The target is a CYTH domain-containing protein from the FCB group of bacteria: MLEMELKFRVEEFGPIEETLARLGVSAGEAVEENNLVLDMMGGPLRGTDTLFRLRNCEGGTLVTVKKPLPSTALKVRREEEAVLACSQEKALELFGLLGYGVVYSYRKTRRQCRVGNATVCLDSLWFGDFVEIEAASEEAVLEAAGLLGLDPDEGIRFSYAALEKDAESGIQY

The starting design is a 63-residue minibinder: MIVDLDIKYREDYAMAYFKYKTKDGREHDLFRIIYLPNGDKYTEEEIRQYLEEQYEYYEDYLR

Here is the predicted structure of the unmutated complex.
Amino acid sequence: MLEMELKFRVEEFGPIEETLARLGVSAGEAVEENNLVLDMMGGPLRGTDTLFRLRNCEGGTLVTVKKPLPSTALKVRREEEAVLACSQEKALELFGLLGYGVVYSYRKTRRQCRVGNATVCLDSLWFGDFVEIEAASEEAVLEAAGLLGLDPDEGIRFSYAALEKDAESGIQY
Amino acid sequence: MIVDLDIKYREDYAMAYFKYKTKDGREHDLFRIIYLPNGDKYTEEEIRQYLEEQYEYYEDYLR
């Protein structure tokens, strides 16, 4: 499926939550996500801007693959997901025997909801709070941003890994 | 550098969970399978040394 997204750093979620309430939307329950990014030695997936990720989920382990597609405006990716009915340890063992290891890991607390045809996520990480807007179309992403009072020109197209690196160095994007 | 290592052994490989500290001081929770040639179990120190020999790869990747 096509995925288009923008991230927005926020100082706090309060104003976004007030806007969601006015739209009749409730942010969902907070979920703690433990994310493991996989790659082989030499970084071939990184070299092609490909994400291979395991995440804990109800029913087992969520496997996500995201491949880049050309875009000038938004981050556009082909995303495919499946749930493996096994523990994260078993999934690591299976993919590890194929030559994959964990090359980056992160946790976040996520609440999510629907705004129009977009998914809106309120993400809390150790280095900041973010609003992520995801949809299958650019129009849906921009409409949700507008409804939330977020300026698309201030949108971030970088991964959380890149944002975390810059937080440690003191560089802001 | 490896600042923490937890190993789960199988018959002919080890599941190595390790914390890697990059030169900028950040710590990363990583994982790798390490094959045990001829079925011999390597000690924790031998596995640590093997992972440390991959230093340039992890620094470059996590940079």

The site centres on a target strand running from G101 to R107 and a helix bearing E89, L92, E93, G96 and L97. Nearby lie the stretch from D39 to R46 and another helix with E164, K165 and E168. The binder brings three strands and a helix, with F31 on its third strand making a backbone hydrogen bond to target V102. Every structure here, and every gain, loss or tie, is computed rather than measured.

The first variant is R10I+L30Y, and predicted affinity falls sharply. In the starting design, binder R10 forms a salt bridge with target E93 and L30 rests on target V103. Isoleucine cannot pair with an acid, and tyrosine may be too bulky beside the strand, but the variant has no reliable pose in which to check either idea.

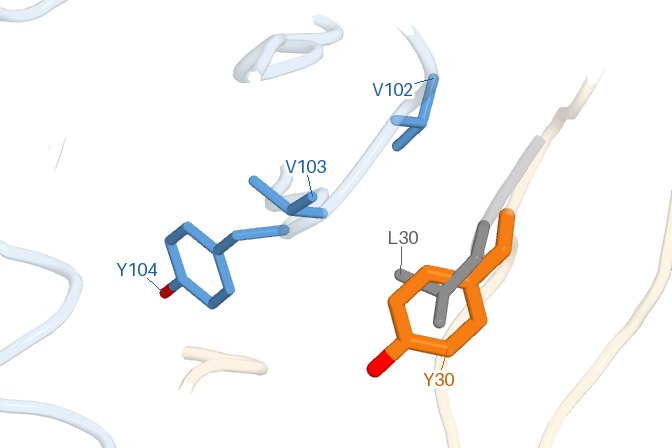
L30Y near target V102, V103 and Y104, with the old side chain in gray, the new one in orange and target residues in blue. The close-ups each come from a single predicted structure, whose polar contacts are dashed; the text counts only contacts that most of the models share.

M15Y+R32V also brings a steep fall in predicted affinity. Binder M15 lay against target E93, and R32 against target M41. A short valine may not reach as far as arginine did, though with the binder's placement now uncertain, neither swap can be singled out.

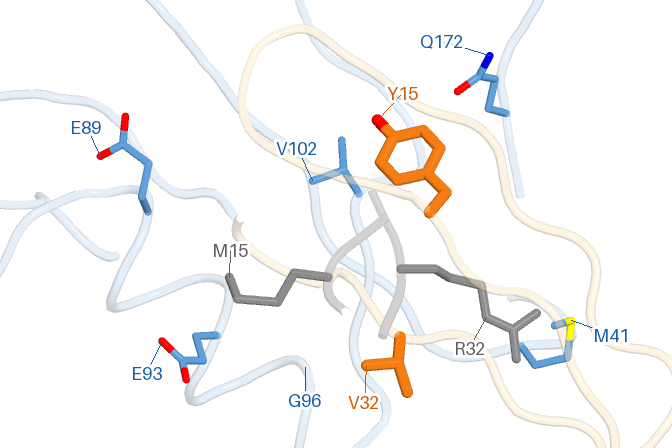
R32V and M15Y, with target residues including M41, E93 and G96.

With Y13K+D60Y, predicted affinity falls a long way. Binder Y13 hydrogen-bonded to target E93 and packed against E93 and L97, while D60 only grazed target R46. Lysine might suit the acid, but it lacks the ring's flat surface. Again, no dependable pose emerges.

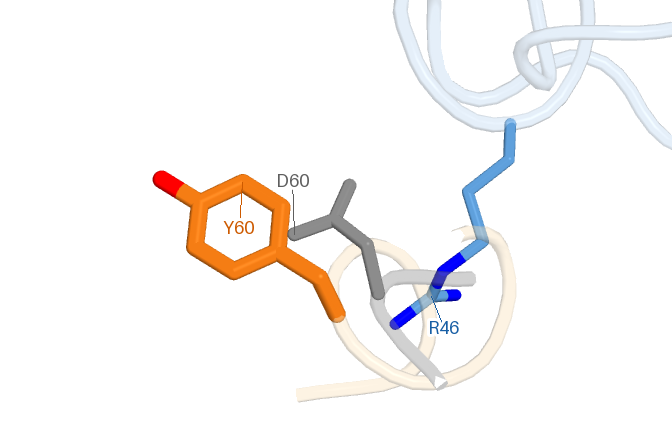
D60Y beside target R46.

Next comes F31W+L62M, for which predicted affinity falls heavily. Binder F31 sat against target L92 and V102. Tryptophan keeps those contacts and the backbone bond and adds E93, G96 and G101, while binder I33 loses touch with E93. Position 62 is marginal before and after. The larger ring may crowd the space between the target's helix and strand, so touching more residues need not mean fitting better.

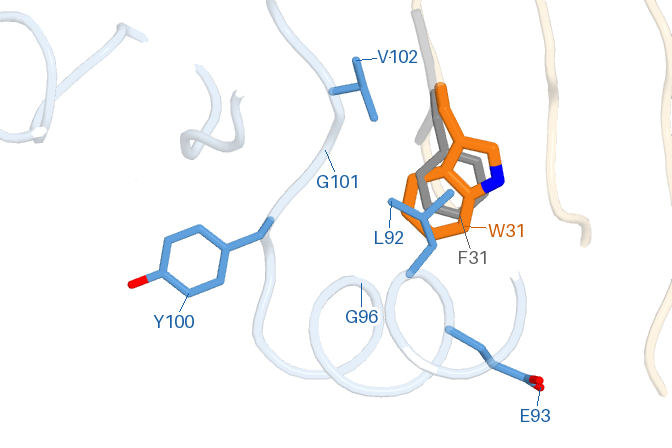
F31W among target L92, E93, G96, G101 and V102.

Predicted affinity falls with Y57Q+Y61E. Position 57 makes no lasting contact as either residue. Y61, on the binder's helix, hydrogen-bonded to target D39 and R46 and packed on G43, R46 and V103, whereas glutamate touches only G42. Losing that well-connected tyrosine is the likelier cause.

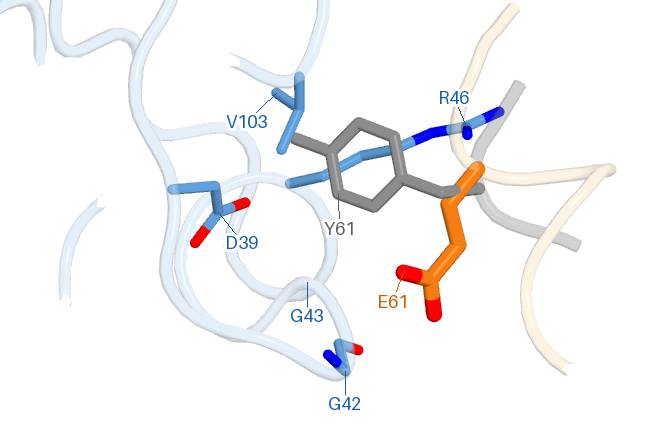
Y61E with target D39, G42, G43, R46 and V103.

R32M+Y61R puts the opposite charge at 61, and predicted affinity falls here too. Binder M32 keeps arginine's contact with target M41, but R61 reaches only G42, just as glutamate did. Neither charge appears to replace a ring that can both cover V103 and bond to D39.

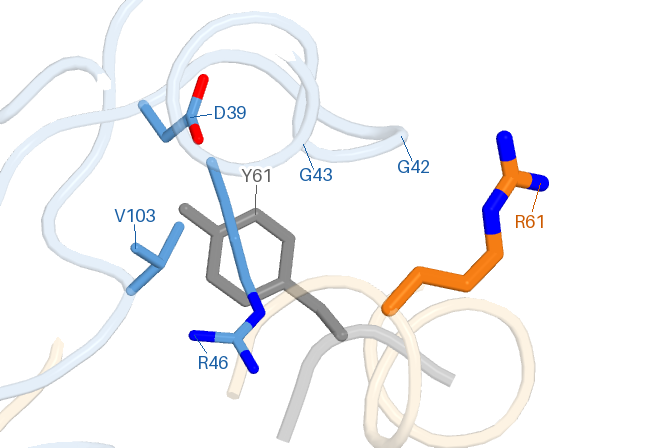
Y61R with target D39, G42, G43, R46 and V103.

For R32W+Y57F, predicted affinity rises. Where binder R32 met only target M41, tryptophan spreads over M40, M41, Y100, G101 and V103. F57 packs on M41, G42, G43 and V103, where tyrosine had no steady contact, and binder D60 gains a salt bridge with target R46. Methionine, valine and exposed glycine backbone make a natural surface for aromatic rings, which plausibly explains the gain, though the two swaps share the credit. This becomes the current lead.

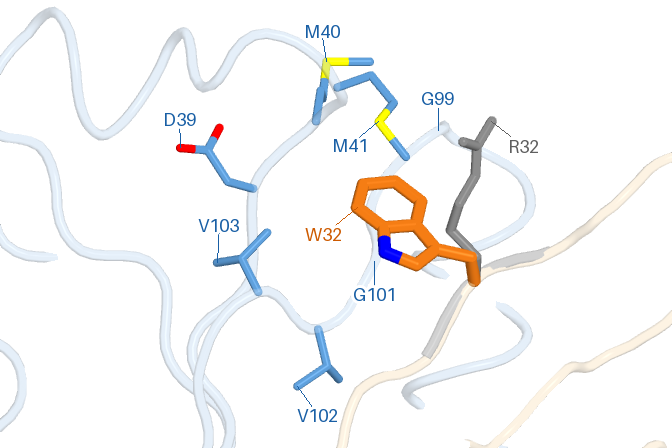
R32W with target residues including M40, M41, G101 and V103.

Y17F+L30I, built on that lead, sends predicted affinity far down. Binder F17 packs on target E89, which tyrosine only brushed, and I30 touches V102 as well as V103. These contacts do not explain the fall. One possibility is that isoleucine, which branches close to the backbone, sits awkwardly where the two strands meet.

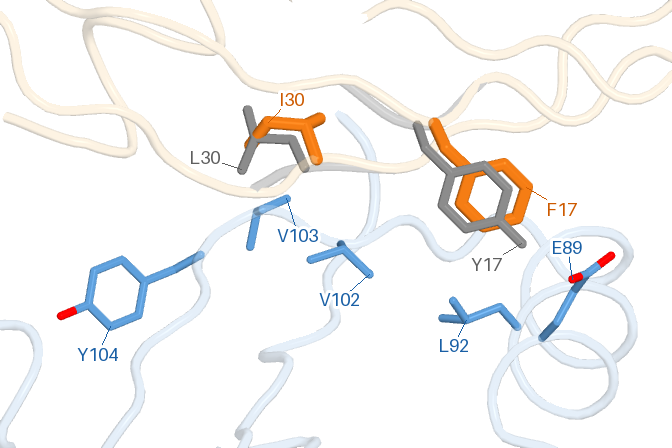
L30I and Y17F with target E89, L92, V102, V103 and Y104.

Under I33V+L62P+R63Q, predicted affinity falls. The pose shifts, and of isoleucine's contacts with target E93, G96 and L97, binder V33 retains only G96. P62 leaves target Y104, Q63 loses the backbone bond to K165, and binder F57 slips off M41 and G42. A shorter side chain at 33 and a proline disturbing the end of the helix could each contribute.

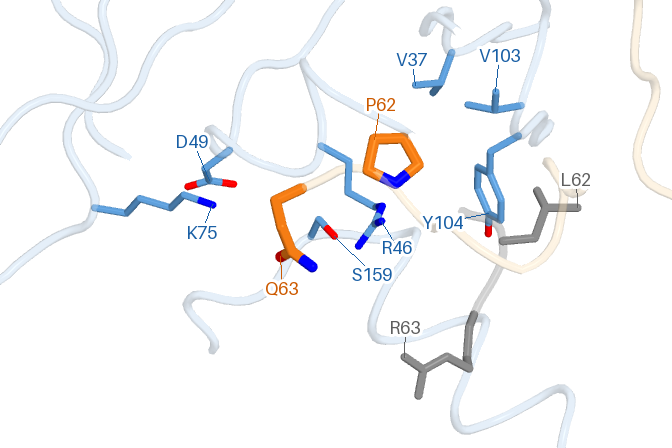
R63Q and L62P, with the old binder laid onto the new pose, near target R46, K75, Y104 and S159.

H28Y+L30M leaves predicted affinity about where it was. Binder H28 only skimmed the target, while tyrosine packs on Y104 and E164 and hydrogen-bonds to E164. M30 touches both V102 and V103. The added contacts bring no net gain, but flexible methionine seems an acceptable stand-in for leucine. The lead stays.

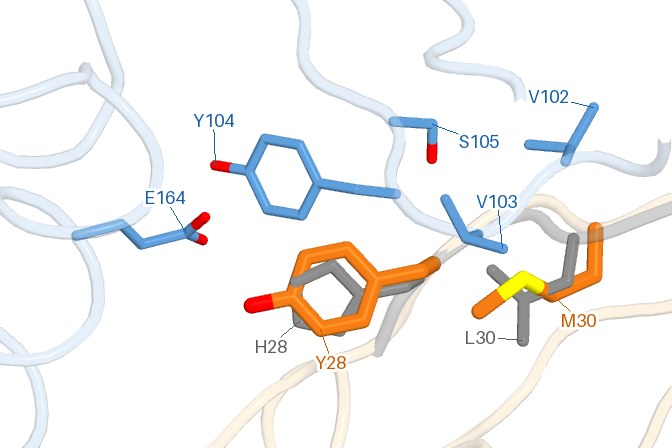
L30M and H28Y with target V102, V103, Y104, S105 and E164.

R10P+H28V+L30I produces a large fall in predicted affinity. No trustworthy pose results. Proline removes the charge that paired binder R10 with target E93, and valine replaces a histidine that made little contact. Both variants lacking R10 have fared badly, as have both carrying I30, so either could be responsible.

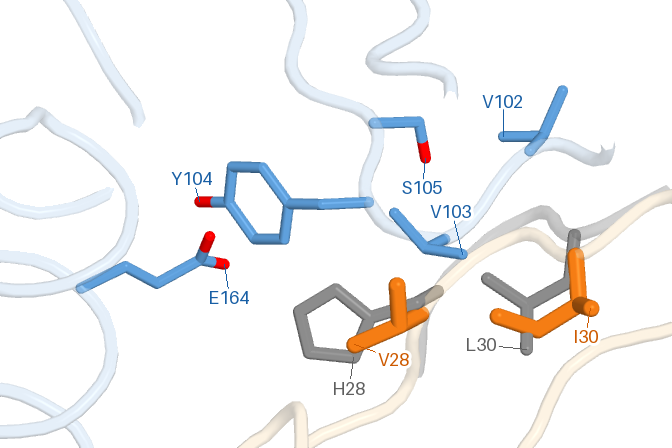
L30I and H28V with target V102, V103, Y104, S105 and E164.

With K8R+D29E+Y61L, predicted affinity falls. Binder R8 keeps the salt bridge to target E89, and E29 keeps the backbone bond to S105 while adding a salt bridge to R107. L61 still meets R46 but loses D39 and V103, and the neighbours suffer too: binder F57 leaves G43 and V103, and D60 loses its salt bridge. Hydrophobic bulk alone apparently cannot do tyrosine's job.

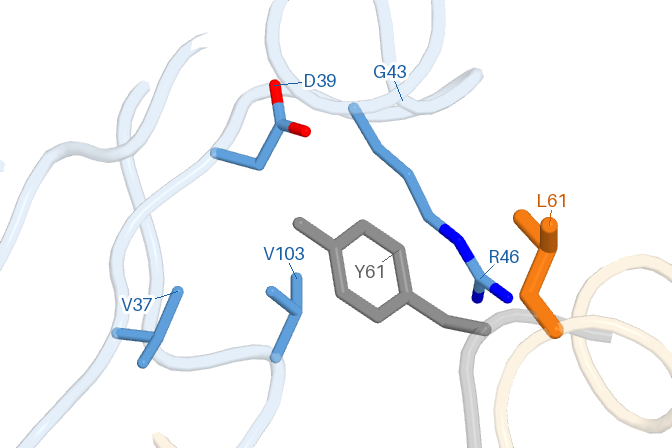
Y61L with target V37, D39, G43, R46 and V103.

The next variant is Y17F+H28K+Y35K, and predicted affinity rises. Binder K28 packs on target Y104, hydrogen-bonds to the S105 backbone and forms a salt bridge with E164, a good match for a long chain with a positive tip. F17 packs on E89, while K35 gives up tyrosine's packing and hydrogen bond with target L97. No swap is isolated, but F17's presence here points toward I30 as the trouble in their earlier pairing. All three swaps carry forward into the current lead.

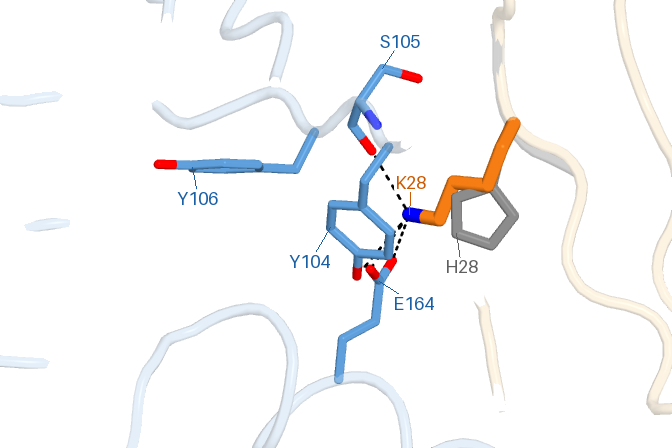
H28K with target Y104, S105, Y106 and E164.

Predicted affinity holds roughly steady with E27V+K28Q+Q49E. Binder positions 27 and 49 stay clear of the target. Q28 loses the salt bridge to E164 but keeps the Y104 packing and S105 backbone bond, and adds a further hydrogen bond to S105. This suggests that a positive charge at 28 is optional. The lead keeps its lysine.

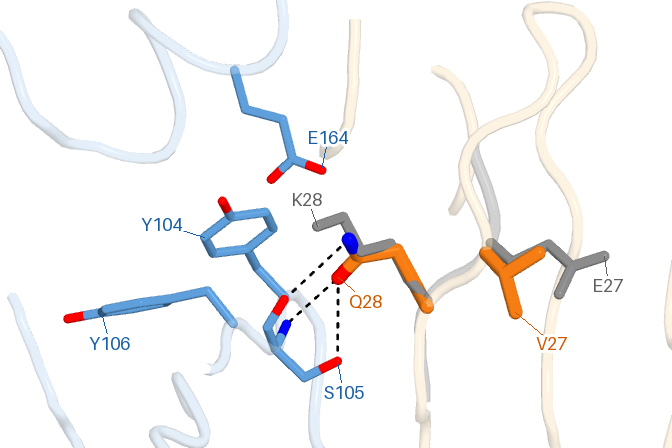
K28Q and E27V with target Y104, S105, Y106 and E164.

D24R+P37E makes predicted affinity fall. Binder R24 bonds to the backbone of target E168 and packs on E168 and S169, where aspartate hardly made contact, and position 37 remains off the interface. The contacts offer no explanation. Both swaps sit in binder loops, whose shape may have depended on the aspartate or proline.

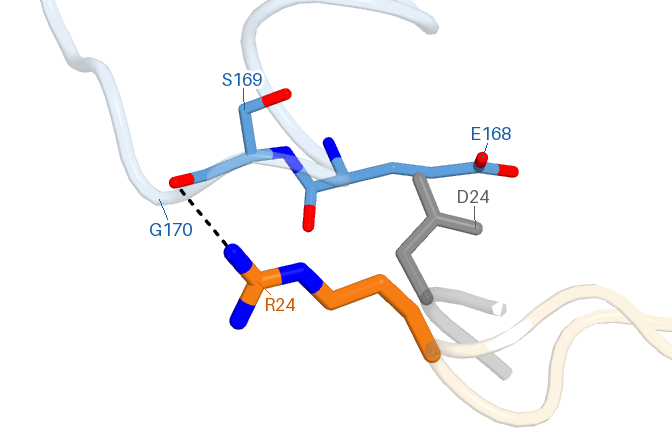
D24R, with the old binder laid onto the new pose, beside target E168, S169 and G170.

D4K+R63D gives essentially no change in predicted affinity. Binder position 4 has no lasting contact either way. D63 removes a positive charge close to target K165 and keeps the same backbone bond, so the side chain's charge seems to matter little at this end of the chain.

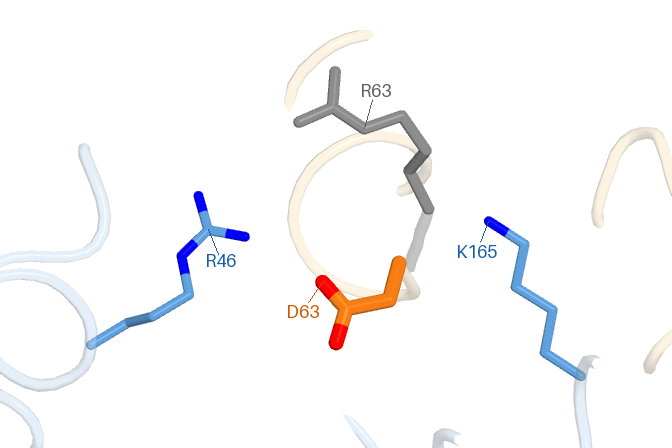
R63D with target R46 and K165.

The best design overall is therefore the lead carrying Y17F+H28K+R32W+Y35K+Y57F, with a predicted affinity far above the start's and a confidently modelled interface: MIVDLDIKYREDYAMAFFKYKTKDGREKDLFWIIKLPNGDKYTEEEIRQYLEEQYEFYEDYLR

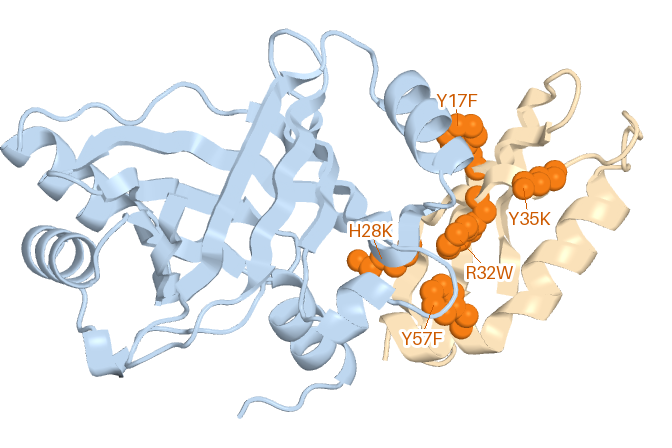
The whole final complex, with the target in pale blue, the binder in pale orange and side chains that differ from the start as orange spheres.

For this target, the predictions favor a binder strand laid along V102 to S105, held by backbone bonds from binder D29 and F31. Leucine or methionine suits position 30 and phenylalanine suits 31. Aromatic rings at 32 and 57 cover the patch around target M41 and V103, while tyrosine at 61 adds packing and a hydrogen bond to D39. Position 28 is more forgiving, with lysine or glutamine able to reach Y104 and S105.

Along the target's helix, the favored design pairs binder K8 and R10 with the acids E89 and E93, and packs Y13, M15, F17 and I33 against the helix face. Binder D29 and D60 meet target R107 and R46, whereas the ring at 35 appears dispensable.

The predictions argue against replacing R10, Y13 or Y61, putting isoleucine or tyrosine at 30, enlarging F31, shortening the side chains at 32 or 33 to valine, and placing proline at 62. Since all of these were tried alongside other swaps, the warnings that recur, at 10, 30 and 61, deserve the most weight.